Biochemist: This site on the glutaredoxin domain-containing protein from Roseateles combines a greasy loop leucine, a strand with backbone groups to satisfy, and charged neighbours. How does a nanobody meet all three?

Target: MAWRELWPLLAIVAVVWGLSTWARQGLHEGQAQSLRERAKPGDIVMLSSRSCAYCSQAREWFEAERIPYAECFIESNAQCAQRFRETLAQGTPTFLVRGQVIVGLDRARMVALLEQAGAVQR

Starting nanobody: EVQLVESGGGLVQPGRSLTLSCAASGFTYDNTWSGWYRQAPGKQRELVAAIRLTSTYYADSVKGRFTISRDNAKNSIYLQMNSLRPEDTALYYCARIVPRGSTGILVWGQGTQVTVSS

The predicted pose of the binder on its target:
């Protein structure tokens, strides 16, 4: 296949990829706004570990988006370690969102839990 | 979607046995942890026993008395409770991690009451 005939296909793939990544970023910003509007201190607790890359990514997102959250480290906080063992989760990060357990950063699920009537207090 | 239904609770005298059952529907994947929790009046919910594949876990207060098991064909887990004591009185919940790609959620049943009294 000649280079000149391949170039239009490469351009189409690049445009599709660019539009997809841009749309995904807009979704995450909308989720962040929803969490900022609904989360109160204590609503989101991240059970974390110090050498966890996904924990670092989640932390960076919460900090950059100014979402209220608490973080505890299972290596140095005995209560955190106990809470983590009680989740049946196999890894970090694990989130406690108004008493519900989410394994890994599931932004849509967090938004859904906080949107439930706003009356969830457990 | 995923539903967990407990059964087998009741009122029993100290020293007797009960078997709790938990049937799951809407979920077929079996390489995640499943388990039993209990919550006594005025106390925090605690993990009692858990199972994943061939691995098991038991809280110290129930080791040697309780046995968790799994039947993959029936998509169910069981808790055999022997030598029951009044302090085992609690609402017992079945729970399971349901995977969502690289994430997951913990799903609970409604609970079944176990009362151990003279």
């Amino acid at each position: 296949m000649a280079w000149r005939e391949l170039w239009p296909l490469l351009a189409i793939v690049a445009v599709v990829w660019g539009l997809s990544t841009w749309a995904r970023q807009g979704l995450h910003e909308g989720q962040a706004q929803s969490l900022r509007e609904r989360a109160k201190p204590g609503d989101i607790v991240m059970l974390s570990s110090r050498s966890c890359a996904y924990c670092s990514q989640a932390r960076e997102w919460f900090e950059a988006e100014r979402i209220p959250y608490a973080e505890c480290f299972i290596e140095s906080n005995a209560q955190c370690a106990q809470r983590f063992r009680e989740t049946l989760a196999q890894g970090t990060p694990t989130f406690l969102v108004r008493g519900q357990v989410i394994v890994g950063l599931d932004r849509a699920r967090m938004v859904a839990l906080l949107e439930q009537a706003g009356a969830v207090q457990r | 979607e995923v539903q967990l239904v407990e059964s087998g609770g009741g009122l029993v005298q100290p020293g007797r046995s009960l078997t709790l059952s938990c049937a799951a529907s809407g979920f077929t994947y079996d390489n995640t942890w499943s388990g039993w929790y209990r919550q006594a009046p005025g106390k925090q919910r605690e993990l009692v026993a858990a199972i994943r594949l061939t691995s098991t876990y038991y809280a110290d207060s129930v080791k040697g008395r309780f046995t968790i098991s799994r039947d993959n064909a029936k998509n169910s887990i069981y808790l055999q409770m022997n030598s029951l004591r009044p302090e085992d009185t609690a609402l017992y919940y079945c729970a399971r991690i349901v995977p969502r790609g690289s994430t997951g959620i913990l799903v609970w049943g409604q609970g079944t009451q176990v009362t151990v009294s003279s």

Structural biologist: The structures and every gain or loss in binding are computed, not measured. Numbering runs sequentially along each chain. Initially, binder W33, Y37, L47, I97 and L106 surround target L88, while CDR3 pairs its backbone with target V101 and V103 and reaches target R109.

Biochemist: Binder I97, in CDR3, rests against target L88. What does I97S do to the interaction?

Structural biologist: It is predicted to loosen it greatly. No reliable pose emerges; serine may be too small and polar to cover the leucine.

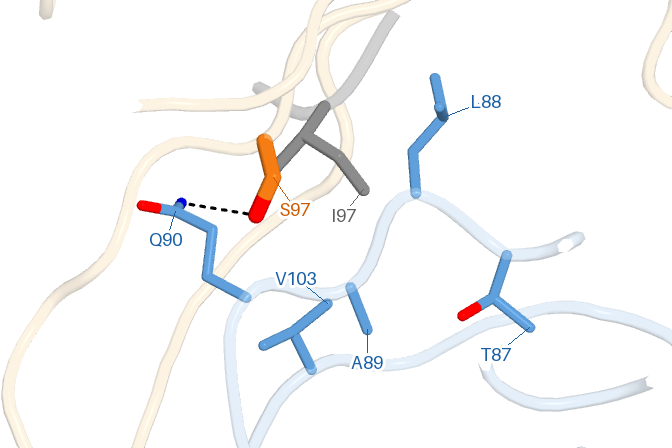
I97S near target L88 and V103, with the old side chain gray, the new one orange and target residues blue. Dashes in these pictures mark polar contacts in a single prediction; the text goes by what most predictions agree on, which may be fewer bonds.

Biochemist: Binder N31 in CDR1 grazes target Q90, binder R52 in CDR2 hydrogen-bonds to it, and binder T103 in CDR3 meets target G104. Could N31T/R52N/T103F give a tighter hold?

Structural biologist: No, a much looser predicted hold, with no clear placement. A lost hydrogen bond or phenylalanine's bulk could be responsible, but the edits cannot be separated.

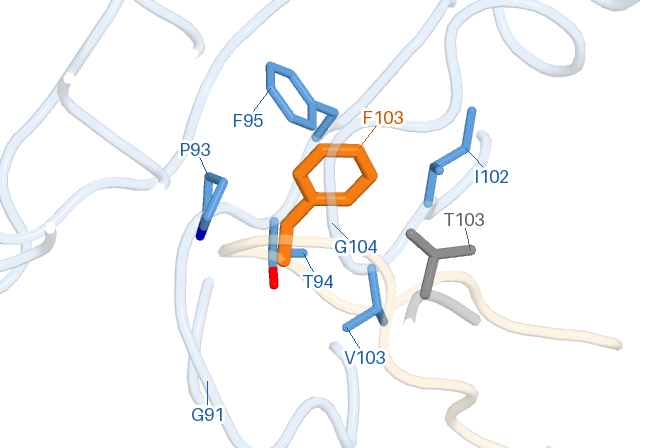
T103F overlaid on the earlier pose, near target V103 and G104.

Biochemist: Binder S34 and G35 in CDR1 brush target L88, while binder L106 in CDR3 lies against target L88 and V101. Is S34G/G35V/L106Y harmful or helpful?

Structural biologist: Very harmful in the model, which finds no convincing complex. The larger side chains might crowd target L88.

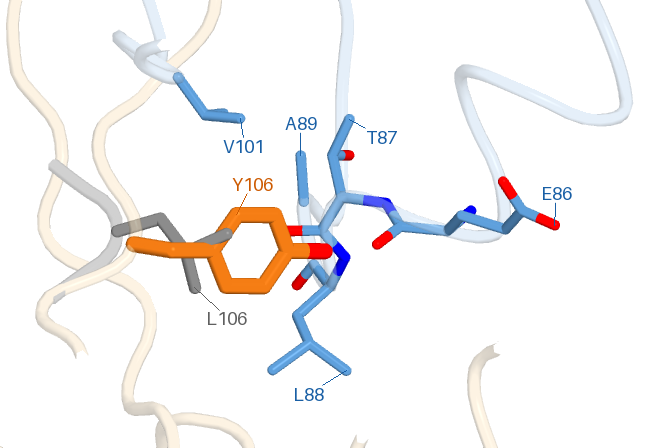
L106Y overlaid on the earlier pose, near target L88 and V101.

Biochemist: Would L106Y alone, replacing that same leucine, strengthen the grip?

Structural biologist: No, the predicted grip weakens sharply, again without a dependable pose. Tyrosine suffices to do the damage, perhaps because its ring does not fit.

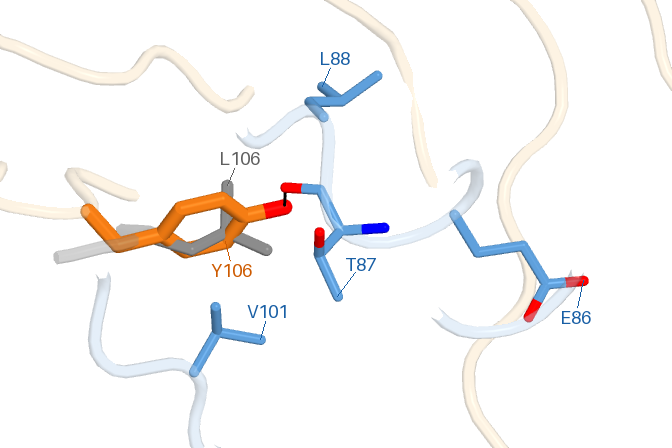
L106Y beside target T87, L88 and V101.

Biochemist: Binder R100, in CDR3, has no consistent target contact. How does R100S change binding?

Structural biologist: It boosts predicted binding and enters the working design. The serine only skims target D106, so contacts hardly explain the gain.

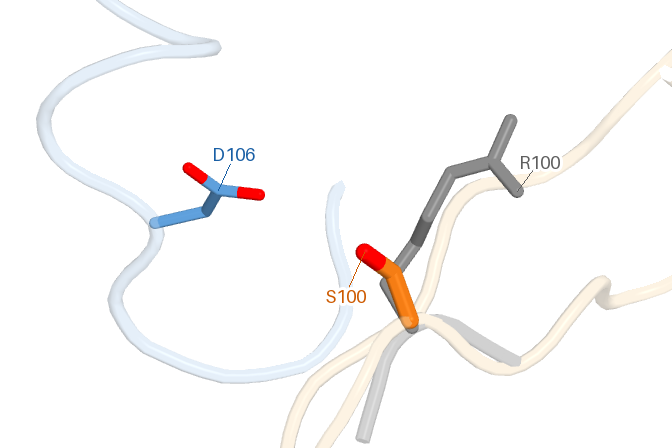
R100S near target D106.

Biochemist: Binder I97 now touches target L88 and V103. Is the I97H mutant better, worse or equivalent?

Structural biologist: A far worse binder, by prediction. Its placement is unresolved; histidine may fit poorly within the loop as it stands.

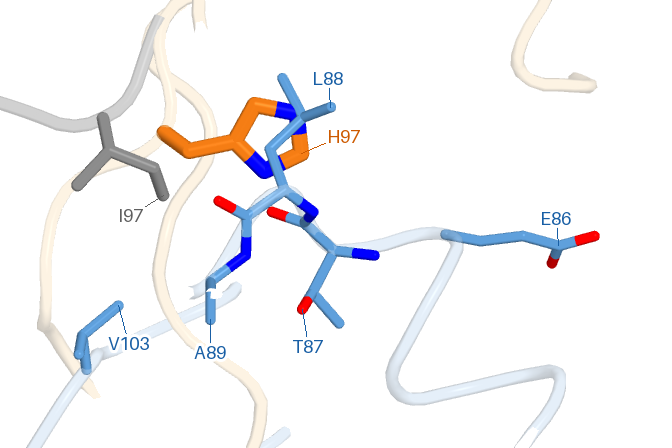
I97H overlaid on the earlier pose, near target L88 and V103.

Biochemist: Binder G104, in CDR3, shares a backbone hydrogen bond with target V103. What does G104S do?

Structural biologist: It greatly loosens the modelled interaction, leaving no trustworthy pose. This version of the loop may need glycine's flexibility.

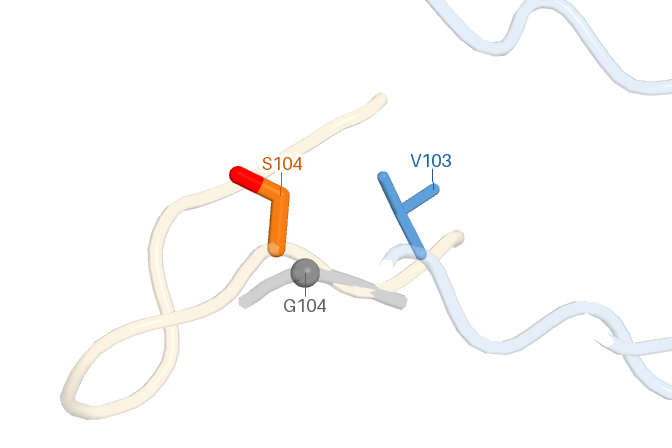
G104S beside target V103.

Biochemist: Binder T28, in CDR1, makes no lasting contact. Could T28I tighten the hold?

Structural biologist: No, the expected hold is far looser. No firm pose appears, and the contacts do not explain why.

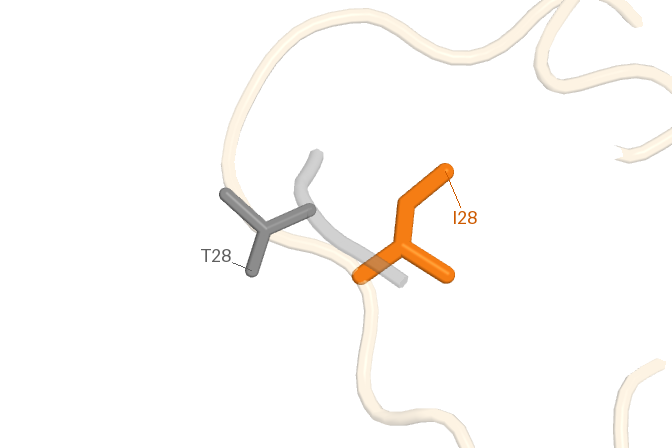
T28I overlaid on the earlier pose, with no target residue close enough to draw.

Biochemist: Binder N31 grazes target Q90, binder I97 touches target L88 and V103, and binder T103 meets target G104 and D106. Does N31D/I97L/T103S harm or help?

Structural biologist: It harms the computed complex badly, leaving its arrangement uncertain. Altered packing or the added charge could matter; no single edit can be blamed.

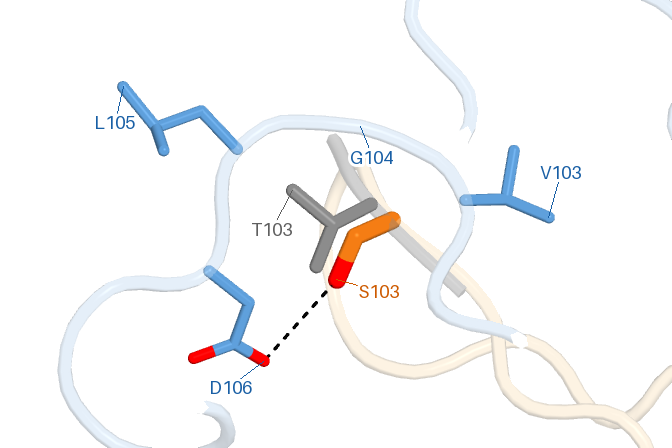
T103S near target G104 and D106.

Biochemist: Would L106F strengthen the grip where the binder's leucine meets target L88 and V101?

Structural biologist: No, predicted binding is much weaker, with no settled pose. Since tyrosine fares similarly, the likely trouble is the ring rather than the hydroxyl.

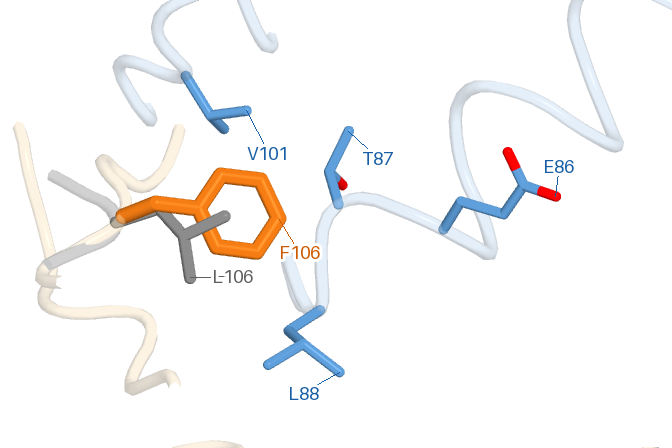
L106F overlaid on the earlier pose, near target L88 and V101.

Biochemist: Binder I105, in CDR3, leans on target R109. How does I105Y change binding?

Structural biologist: It boosts computed binding and joins the working design. Tyrosine keeps that contact, and its flat ring plausibly suits arginine's planar, positive group.

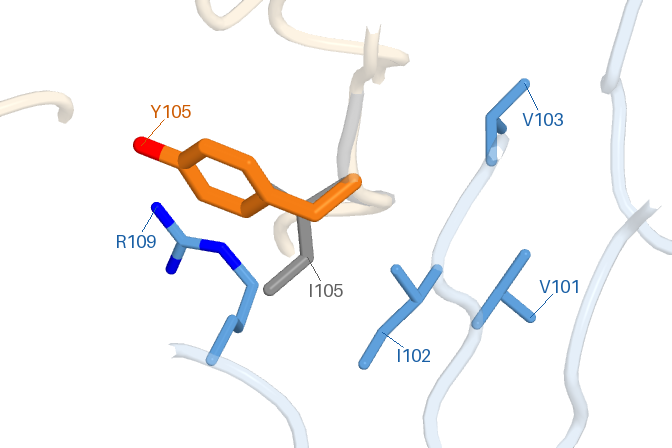
I105Y near target I102 and R109.

Biochemist: Binder I97 touches target L88, binder S102 in CDR3 has no regular partner, and binder G104 pairs with target V103. How does I97H/S102G/G104S rate?

Structural biologist: A better binder in the prediction, so the working design takes all three. Histidine hydrogen-bonds to the backbone of target T87 and L88 and nestles against target L88 and A89. Binder S104 keeps the backbone pairing, and binder G102 remains without a steady contact. Target L88 gains binder A50 as a neighbour but loses binder L106.

I97H and G104S each did badly alone, so context matters. Perhaps the relocated glycine lets the loop accommodate them, though binder Y105 was also absent from those mutants.

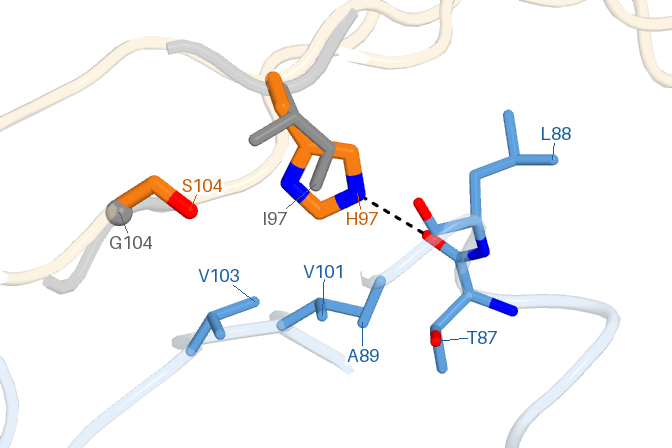
I97H and G104S near target T87, L88, A89 and V103.

Biochemist: Binder L106 now meets target V101 through packing and a backbone hydrogen bond. What does L106I do?

Structural biologist: It loosens the predicted interaction considerably. Both contacts survive, isoleucine reaches target T87, and binder T103 picks up target V103. However, target L88 loses its packing with binder Y37 and its hydrogen bond with binder H97. Branching nearer the backbone may shift those neighbours.

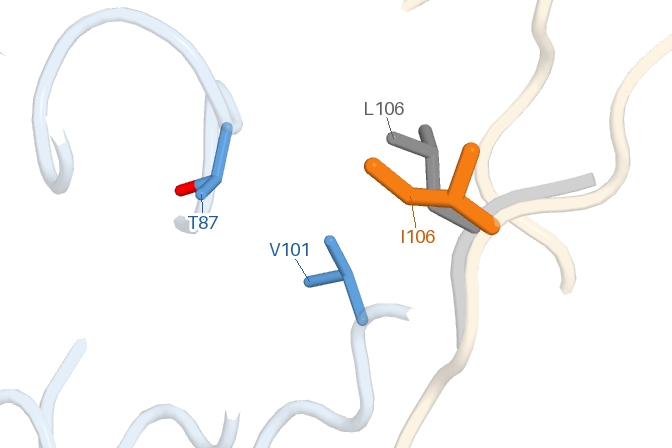
L106I beside target T87 and V101.

Biochemist: Binder R52 now only brushes target Q90. Could R52Q give a tighter hold?

Structural biologist: No, the modelled hold is much looser, with no credible pose. So faint a contact does not account for that loss.

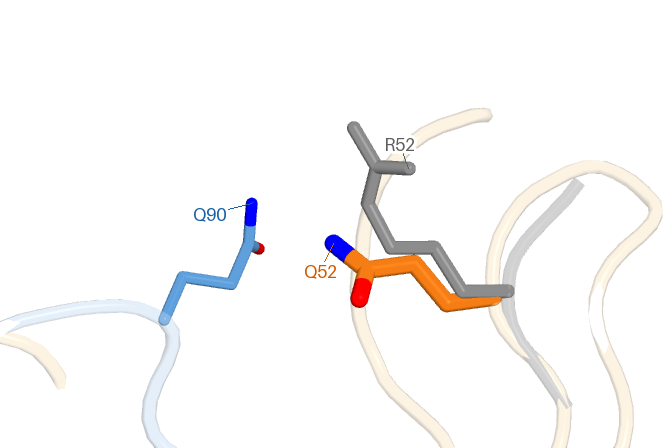
R52Q overlaid on the earlier pose, near target Q90.

Biochemist: Binder Y105 lies against target R109. Is Y105Q harmful or helpful?

Structural biologist: It is predicted to be very harmful. Glutamine still touches the arginine and even adds a hydrogen bond, but apparently that cannot replace a broad aromatic surface.

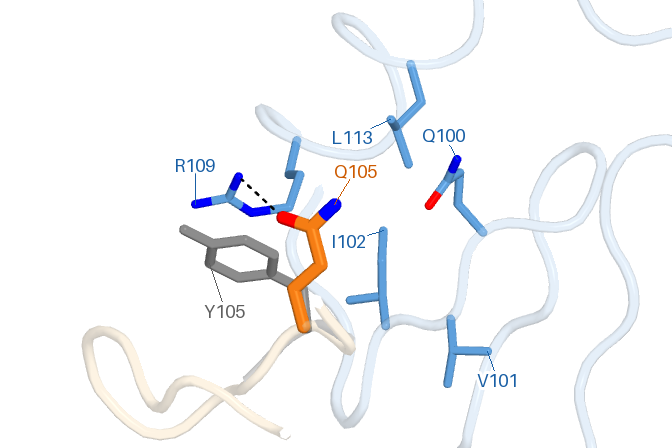
Y105Q near target I102 and R109.

Biochemist: Binder S100 skims target D106 and R109, binder G102 lacks a steady partner, and binder Y105 rests on target R109. Would S100R/G102S/Y105I strengthen the grip?

Structural biologist: No, it weakens the computed grip greatly. Arginine grazes target D106, serine finds no consistent partner, and isoleucine touches target I102 and R109. Undoing two earlier gains probably contributes, but the glycine's share stays unknown.

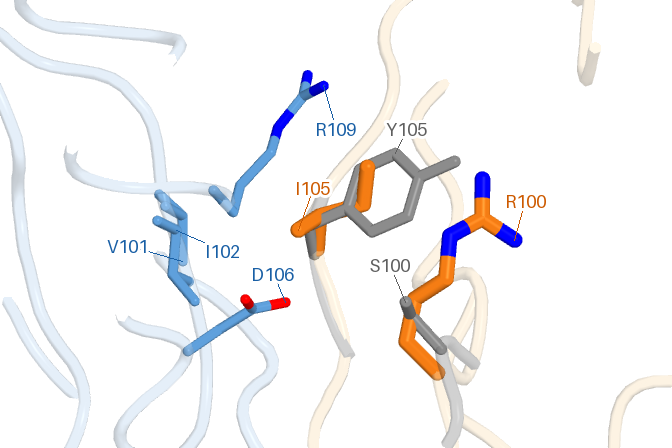
Y105I and S100R near target I102, D106 and R109.

Biochemist: Which design is best overall?

Structural biologist: The one carrying I97H/R100S/S102G/G104S/I105Y. It is predicted to bind far better than the start, with moderate confidence in its interface.

Final nanobody: EVQLVESGGGLVQPGRSLTLSCAASGFTYDNTWSGWYRQAPGKQRELVAAIRLTSTYYADSVKGRFTISRDNAKNSIYLQMNSLRPEDTALYYCARHVPSGGTSYLVWGQGTQVTVSS

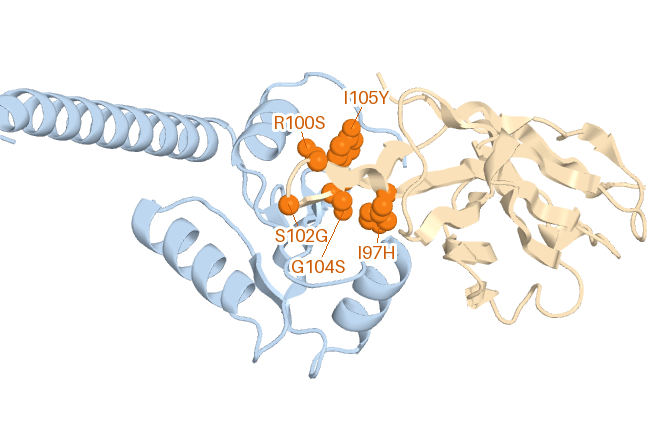
The final complex, with the target pale blue, the binder pale orange and side chains that differ from the start as orange spheres.

Biochemist: So what does this target want from a binder?

Structural biologist: The predictions favor enclosing target L88 with aromatic and aliphatic side chains, here binder W33, Y37, L47 and A50. Binder H97 adds hydrogen bonds to that loop's backbone, but is favored only in the company of binder G102, S104 and Y105. Binder positions 104 and 106 pair their backbones with target V103 and V101, and leucine is preferred at 106. An aromatic ring at binder 105 suits target R109, and serine outdoes arginine at binder 100.

On the binder, they disfavor rings or isoleucine at 106, serine at 97, glutamine at 105 or 52, and isoleucine at 28. Those last two positions warn that a residue with little target contact is not necessarily free to change.